The target is the HTH-type transcriptional regulator MT1864/Rv1816-like C-terminal domain-containing protein from Streptomyces.

Target sequence: MSTTDHTGVLREGFARFLERLREVGEDEDDPVAELFALCRAYREFALAEPDVYAVLFGGSGLSGFQPGVAHREMGLYVLRVPNGAIQRAVAAGRFRPADEGLLVRRLWCLLHGMAELERTGYLPGRYGHRAFLDAAVRDFAVGAGDTFEAATASGAFLEDA

Starting minibinder sequence: SRILRQGLRMARDPKVTLEEAHRFIVRALRRGQLDEEDLFHLMAAHFEAAEEAGGSEEEHREIAAMFRELSRELDRQEARRR

Predicted structure:
Amino acid sequence: MSTTDHTGVLREGFARFLERLREVGEDEDDPVAELFALCRAYREFALAEPDVYAVLFGGSGLSGFQPGVAHREMGLYVLRVPNGAIQRAVAAGRFRPADEGLLVRRLWCLLHGMAELERTGYLPGRYGHRAFLDAAVRDFAVGAGDTFEAATASGAFLEDA
Amino acid sequence: SRILRQGLRMARDPKVTLEEAHRFIVRALRRGQLDEEDLFHLMAAHFEAAEEAGGSEEEHREIAAMFRELSRELDRQEARRR
Repeated sequence: MSTTDHTGVLREGFARFLERLREVGEDEDDPVAELFALCRAYREFALAEPDVYAVLFGGSGLSGFQPGVAHREMGLYVLRVPNGAIQRAVAAGRFRPADEGLLVRRLWCLLHGMAELERTGYLPGRYGHRAFLDAAVRDFAVGAGDTFEAATASGAFLEDA
Repeated sequence: SRILRQGLRMARDPKVTLEEAHRFIVRALRRGQLDEEDLFHLMAAHFEAAEEAGGSEEEHREIAAMFRELSRELDRQEARRR
């Protein structure tokens, strides 16, 4: 079996994920609302495409998952999208000046953990609802320097979508 | 696009060095001819070509380093357009 099939599968999976995140679009007036929308898109992708998601990032059922250099770089490339929203939130004075790379990776840990726990049934009922994700993202934004009121407003603006 | 297709062909062409591919992509980025999704596909094509050629981990790291630089160049060009 050719190993080139593995990189091609990864390319297509990460390209679809990147496209899904970029479809959110930048929100110059409210980069925190943009961040909420990106986090929701992440969750929707992980739940709608569980087999693709597992190939990209591993999962609770994949023992021995060891991404190589190409695999890791393709995944890290996708992080550029939420990293950009975080950078703009700092520039807008919503988040404190910080290591944005650290912030986006903390957020990624949160999103990955929630997606995996939701998929495997550990977040039933109200814990497996978009509102649960939104509360976690709001708390992340507050921890990054936003006010509770501003972060709540930014998350609430997208509830009808 | 024609520019993306040319870059993809260069990634697969054994006569084209990584340095030549880098210069082509930098030039295209500065001209606004490649966007973020295009650069992703170019990166993936270079990794695919290296894998098919039996490339070492060091060669993969060289490709990774090149595309990290190219991503910074893309960011600079997009910032200028704001």

Nothing here was measured: every structure and every effect on binding is a computational prediction.

## Candidate 1

The predicted effect of F47Y+L74F is strongly negative. In binder helix 3, F47 rests against the target's A70 and E73. Tyrosine keeps both and reaches V69, but the binder's E37 and L39 lose their packing. Binder position 74 only grazes the target with either side chain. The added hydroxyl may fit poorly and shift the helix, although this pair cannot assign the blame.

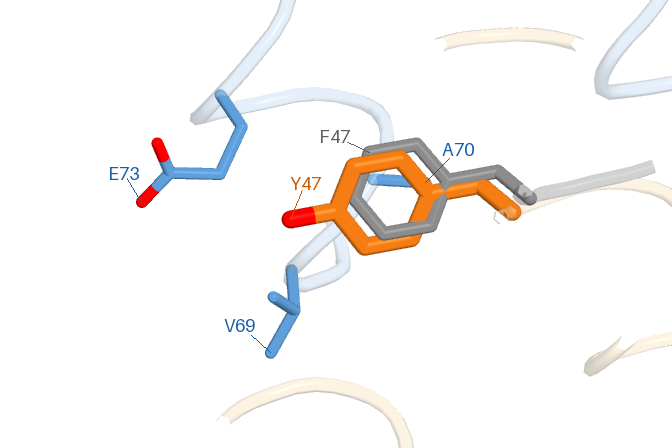
F47Y beside the target's V69, A70 and E73, with the old side chain gray, the new one orange and target residues blue. The close-ups each come from a single predicted structure, whose polar contacts are dashed; only those that persist from model to model count as bonds in the text.

## Candidate 2

E48Q+L74F is predicted to be neutral. Glutamine stays against the target's T7 but gives up the salt bridge to R11, while the binder's H41 gains a hydrogen bond to that arginine, perhaps compensating. Since L74F is tolerated here, F47Y is the likelier cause of the previous loss. The starting design remains the current lead.

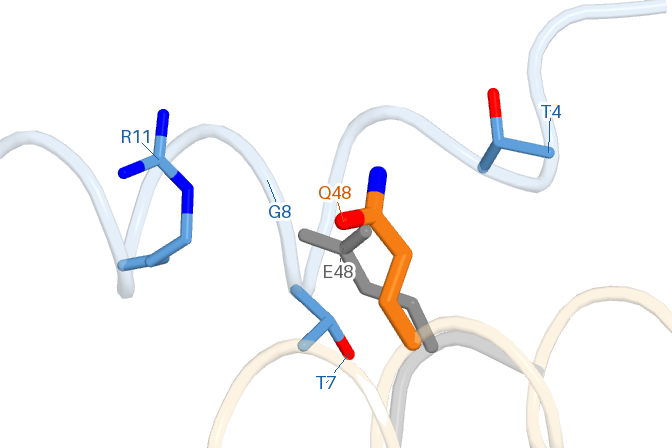
E48Q near the target's T4, T7, G8 and R11.

## Candidate 3

M43Q+E51H has a large negative predicted effect. Before the change, the binder's M43 lies across the target's E73, M74 and Y77, and its E51 hydrogen-bonds to the target's T7. Afterwards the binder cannot be placed reliably, so the new contacts are unknown. Burying a polar amide against methionine and tyrosine is a plausible cost, but the histidine may contribute too.

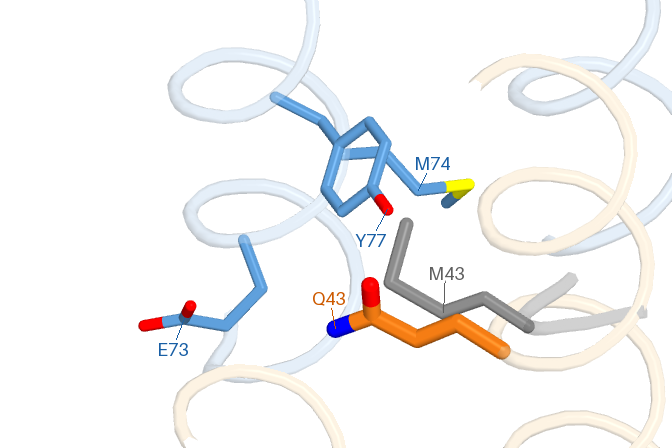
M43Q with the target's E73, M74 and Y77.

## Candidate 4

For H60L+S71A, the predicted effect is positive. Both sites are in binder helix 4. Leucine takes over histidine's contact with the target's V69, which the binder's R61 now also touches. Alanine settles against the target's R80, which serine only brushed. Nonpolar groups probably suit the valine and the arginine's hydrocarbon stem better, though neither substitution is tested alone. Both enter the current lead.

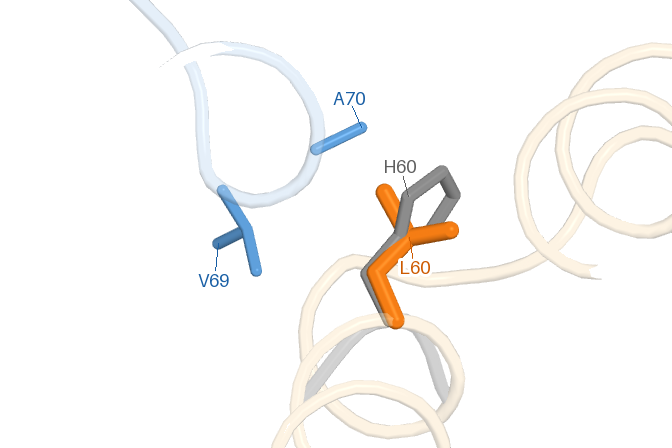
H60L next to the target's V69 and A70.

## Candidate 5

E37Y+L42I has a positive predicted effect. In helix 3 of the current lead, E37 touches only the target's L18, whereas tyrosine spreads over L18, E19 and R22. It offers a broader packing surface and removes a negative charge near E19, either of which could help. Binder position 42 has no lasting target contact before or after, so E37Y is the likelier contributor. Both substitutions are carried forward.

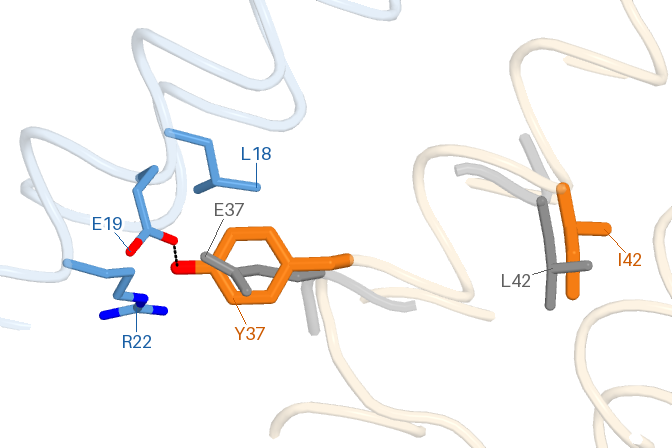
E37Y+L42I, shown with the target's L18, E19 and R22.

## Candidate 6

With F40V+A44S, the predicted effect is sharply negative. The ring of F40, in binder helix 3, nestles among the target's R11, F14, A15, M74 and Y77; valine reaches only Y77. Serine keeps alanine's contact with R11. The loss therefore probably comes from emptying a largely hydrophobic pocket that a short, branched side chain cannot fill.

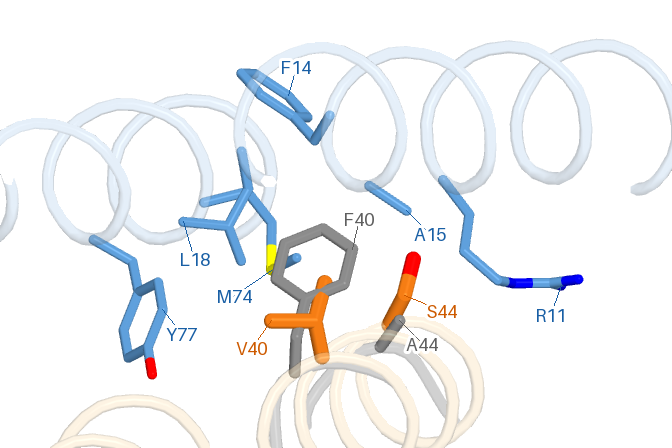
F40V+A44S among the target's R11, F14, A15, L18, M74 and Y77.

## Candidate 7

The prediction for A44L+A64Q is strongly negative. Locally, both substitutions add something: leucine reaches the target's M74 as well as R11, and glutamine hydrogen-bonds to E73. Elsewhere, however, the binder's L39 leaves the target's Y77, and its E57 and R61 leave the target's V69. Larger side chains at these close-set alanine sites may prop the two surfaces apart.

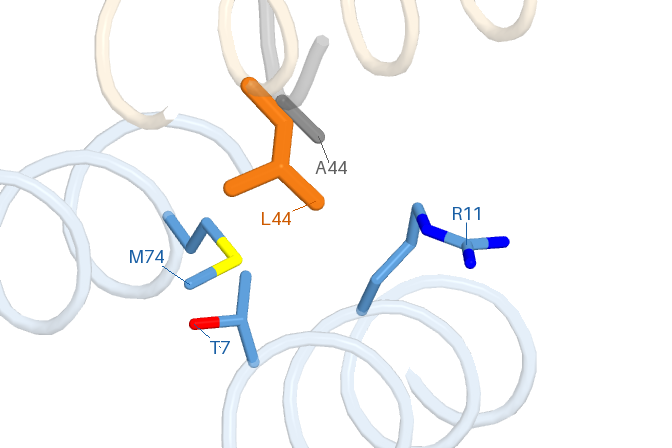
A44L beside the target's T7, R11 and M74.

## Candidate 8

E36Q+E51S leaves the prediction essentially unchanged. In binder helix 3, glutamine keeps the backbone hydrogen bond with the target's Y77 but loses the salt bridges to R22 and R80 and the packing against L18 and Y77. Serine preserves the hydrogen bond from binder position 51 to the target's T7. The charge at position 36 thus appears dispensable in this setting. The current lead stands.

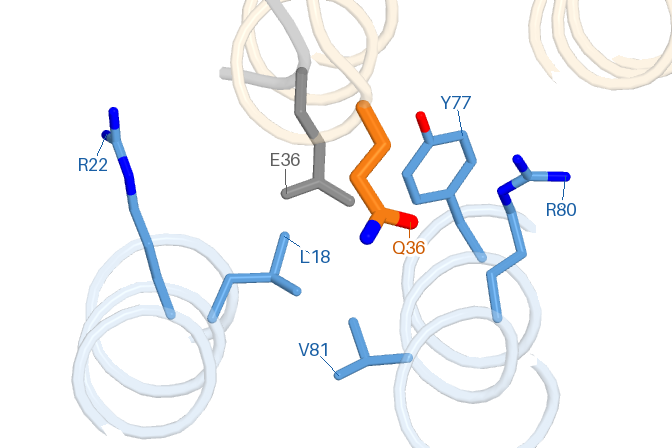
E36Q with the target's L18, R22, Y77, R80 and V81.

## Candidate 9

A64L+R68N produces a large negative predicted effect. In helix 4 of the current lead, both positions touch the target's E73, and R68 forms a salt bridge with it. The candidate has no dependable bound arrangement to inspect. Crowding by leucine and loss of the charge pair are both reasonable explanations, and they cannot be separated.

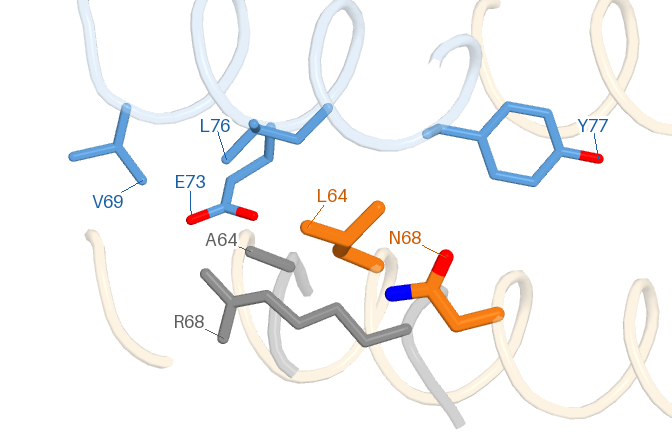
A64L+R68N near the target's V69, E73, L76 and Y77.

## Candidate 10

The predicted effect of F47M+E52R is negative. Methionine retains the ring's partners on the target, A70 and E73, while arginine loses glutamate's glancing contact with T4. Farther along helix 3, the binder's E36 no longer rests against the target's L18 and Y77. A flexible chain may support the helix less well than a rigid ring, but the local contacts do not settle the cause.

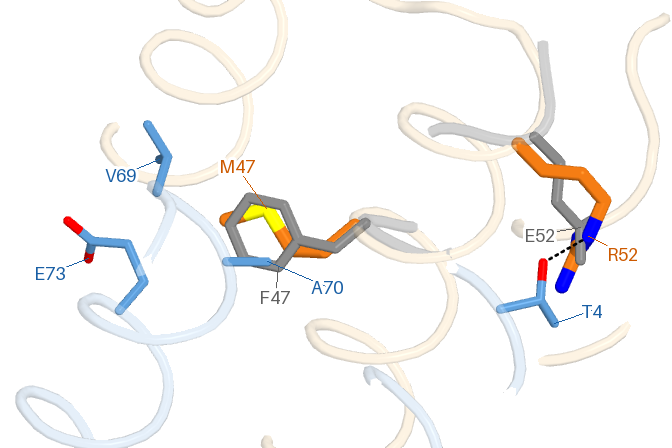
F47M+E52R with the target's T4, V69, A70 and E73.

## Candidate 11

For E36D+Y37F, the predicted effect is neutral. Although shorter, aspartate still pairs with the target's R22 and R80, and it adds a hydrogen bond to Y77. Phenylalanine covers the target's L18, E19 and R22 just as tyrosine does, suggesting that the hydroxyl contributes little. Neither substitution is kept.

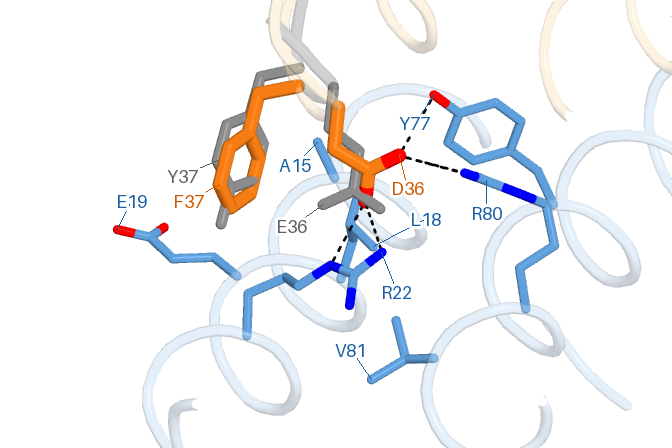
E36D+Y37F alongside the target's L18, E19, R22, Y77 and R80.

## Candidate 12

F47W+R82I is strongly negative in the prediction. Tryptophan extends beyond the target's A70 and E73 to M74, while the binder's M43 loses its hold on the target's M74 and Y77, as though displaced by the larger ring. At the binder's C-terminus, isoleucine abandons the salt bridge to the target's E26. Either change could be costly.

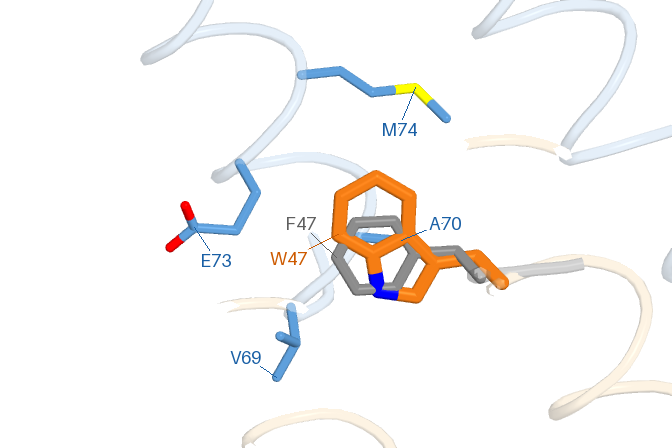
F47W beside the target's V69, A70, E73 and M74.

## Candidate 13

Y37V+A45G makes no appreciable predicted difference. Valine still meets the target's L18 and E19, though not R22, and binder position 45 has no persistent target contact in either form. An aromatic ring therefore seems unnecessary at position 37, where a smaller nonpolar group can serve. The current lead is retained.

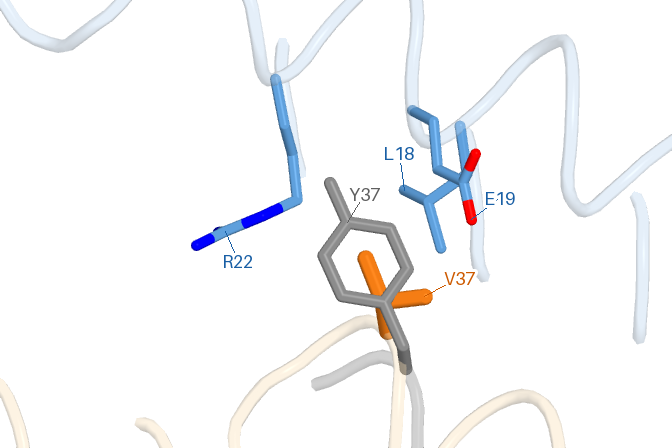
Y37V with the target's L18, E19 and R22.

## Candidate 14

With E36I+D75L, the predicted effect is heavily negative. The binder's E36 and D75 approach the target's R80 from helices 3 and 4, each forming a salt bridge. Their replacements touch the arginine but cannot balance its charge, even as the binder's D35 takes over pairing with the target's R22. Since E36Q was tolerated with D75 present, the likely problem is losing D75, or both acids together.

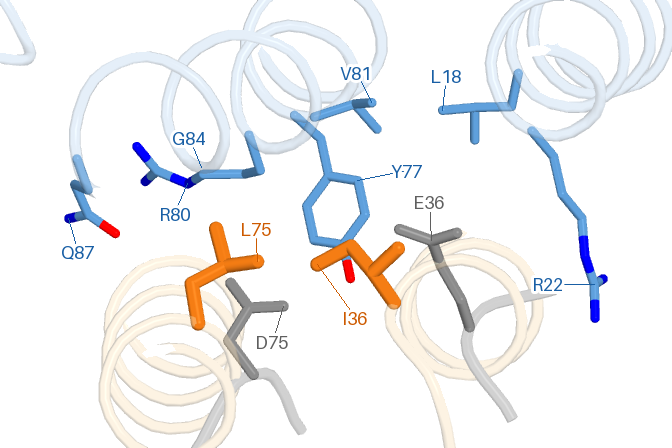
E36I+D75L around the target's R22, Y77, R80 and V81.

## Candidate 15

F47V+A64E has a strongly negative predicted effect. Valine keeps the target's A70 but falls short of E73, and the new glutamate places a like charge beside that same residue. The binder's E36 and L39 also lose contact with the target's Y77. Repulsion, added bulk at position 64 and reduced packing at position 47 may all contribute.

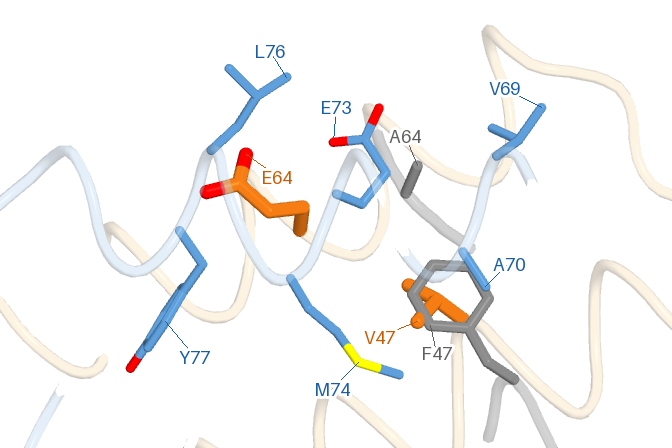
F47V+A64E with the target's A70, E73, M74 and Y77.

## Candidate 16

The predicted effect of Y37M+A44L is negative. Methionine preserves tyrosine's contacts with the target's L18, E19 and R22. Leucine again reaches the target's M74, and again the binder's L39 parts from the target's Y77; the binder's F40 also loses the target's R11. Given this echo of candidate 7 and the tolerance at position 37, A44L is the likelier cause.

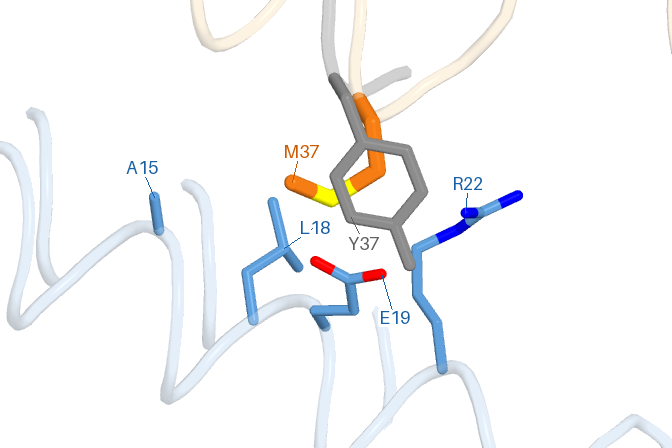
Y37M near the target's A15, L18, E19 and R22.

## What the predictions favor

The best design overall is candidate 5, which carries E37Y+L42I+H60L+S71A relative to the start and has a confidently predicted interface.

Final sequence: SRILRQGLRMARDPKVTLEEAHRFIVRALRRGQLDEYDLFHIMAAHFEAAEEAGGSEEELREIAAMFRELARELDRQEARRR

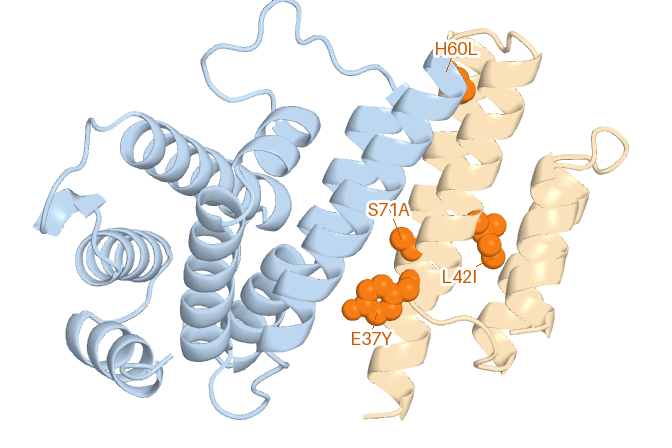
The final complex, with the target pale blue, the binder pale orange and side chains that differ from the start as orange spheres.

The predictions favor a hydrophobic face on binder helix 3: F40 in the pocket lined by the target's F14, M74 and Y77, with the binder's L39 and M43 alongside. Phenylalanine also appears best at position 47, where smaller, larger and more polar replacements all belong to poorer candidates. Position 37 seems to want an uncharged side chain that covers the target's L18, whether tyrosine, phenylalanine or valine. On helix 4, the favored pairing is L60 against the target's V69 with A71 against its R80.

Around this core, the predictions favor complementary charges: binder R68 opposite target E73, and binder D75, joined by an acid at position 36, opposite target R80. The salt bridges of E36 or E48 appear individually expendable. Because substitutions come in pairs, the changes to avoid remain inferences: shrinking F40, making position 43 polar, enlarging A44 or A64, placing an acid beside the target's E73, and leaving its R80 without an acidic partner.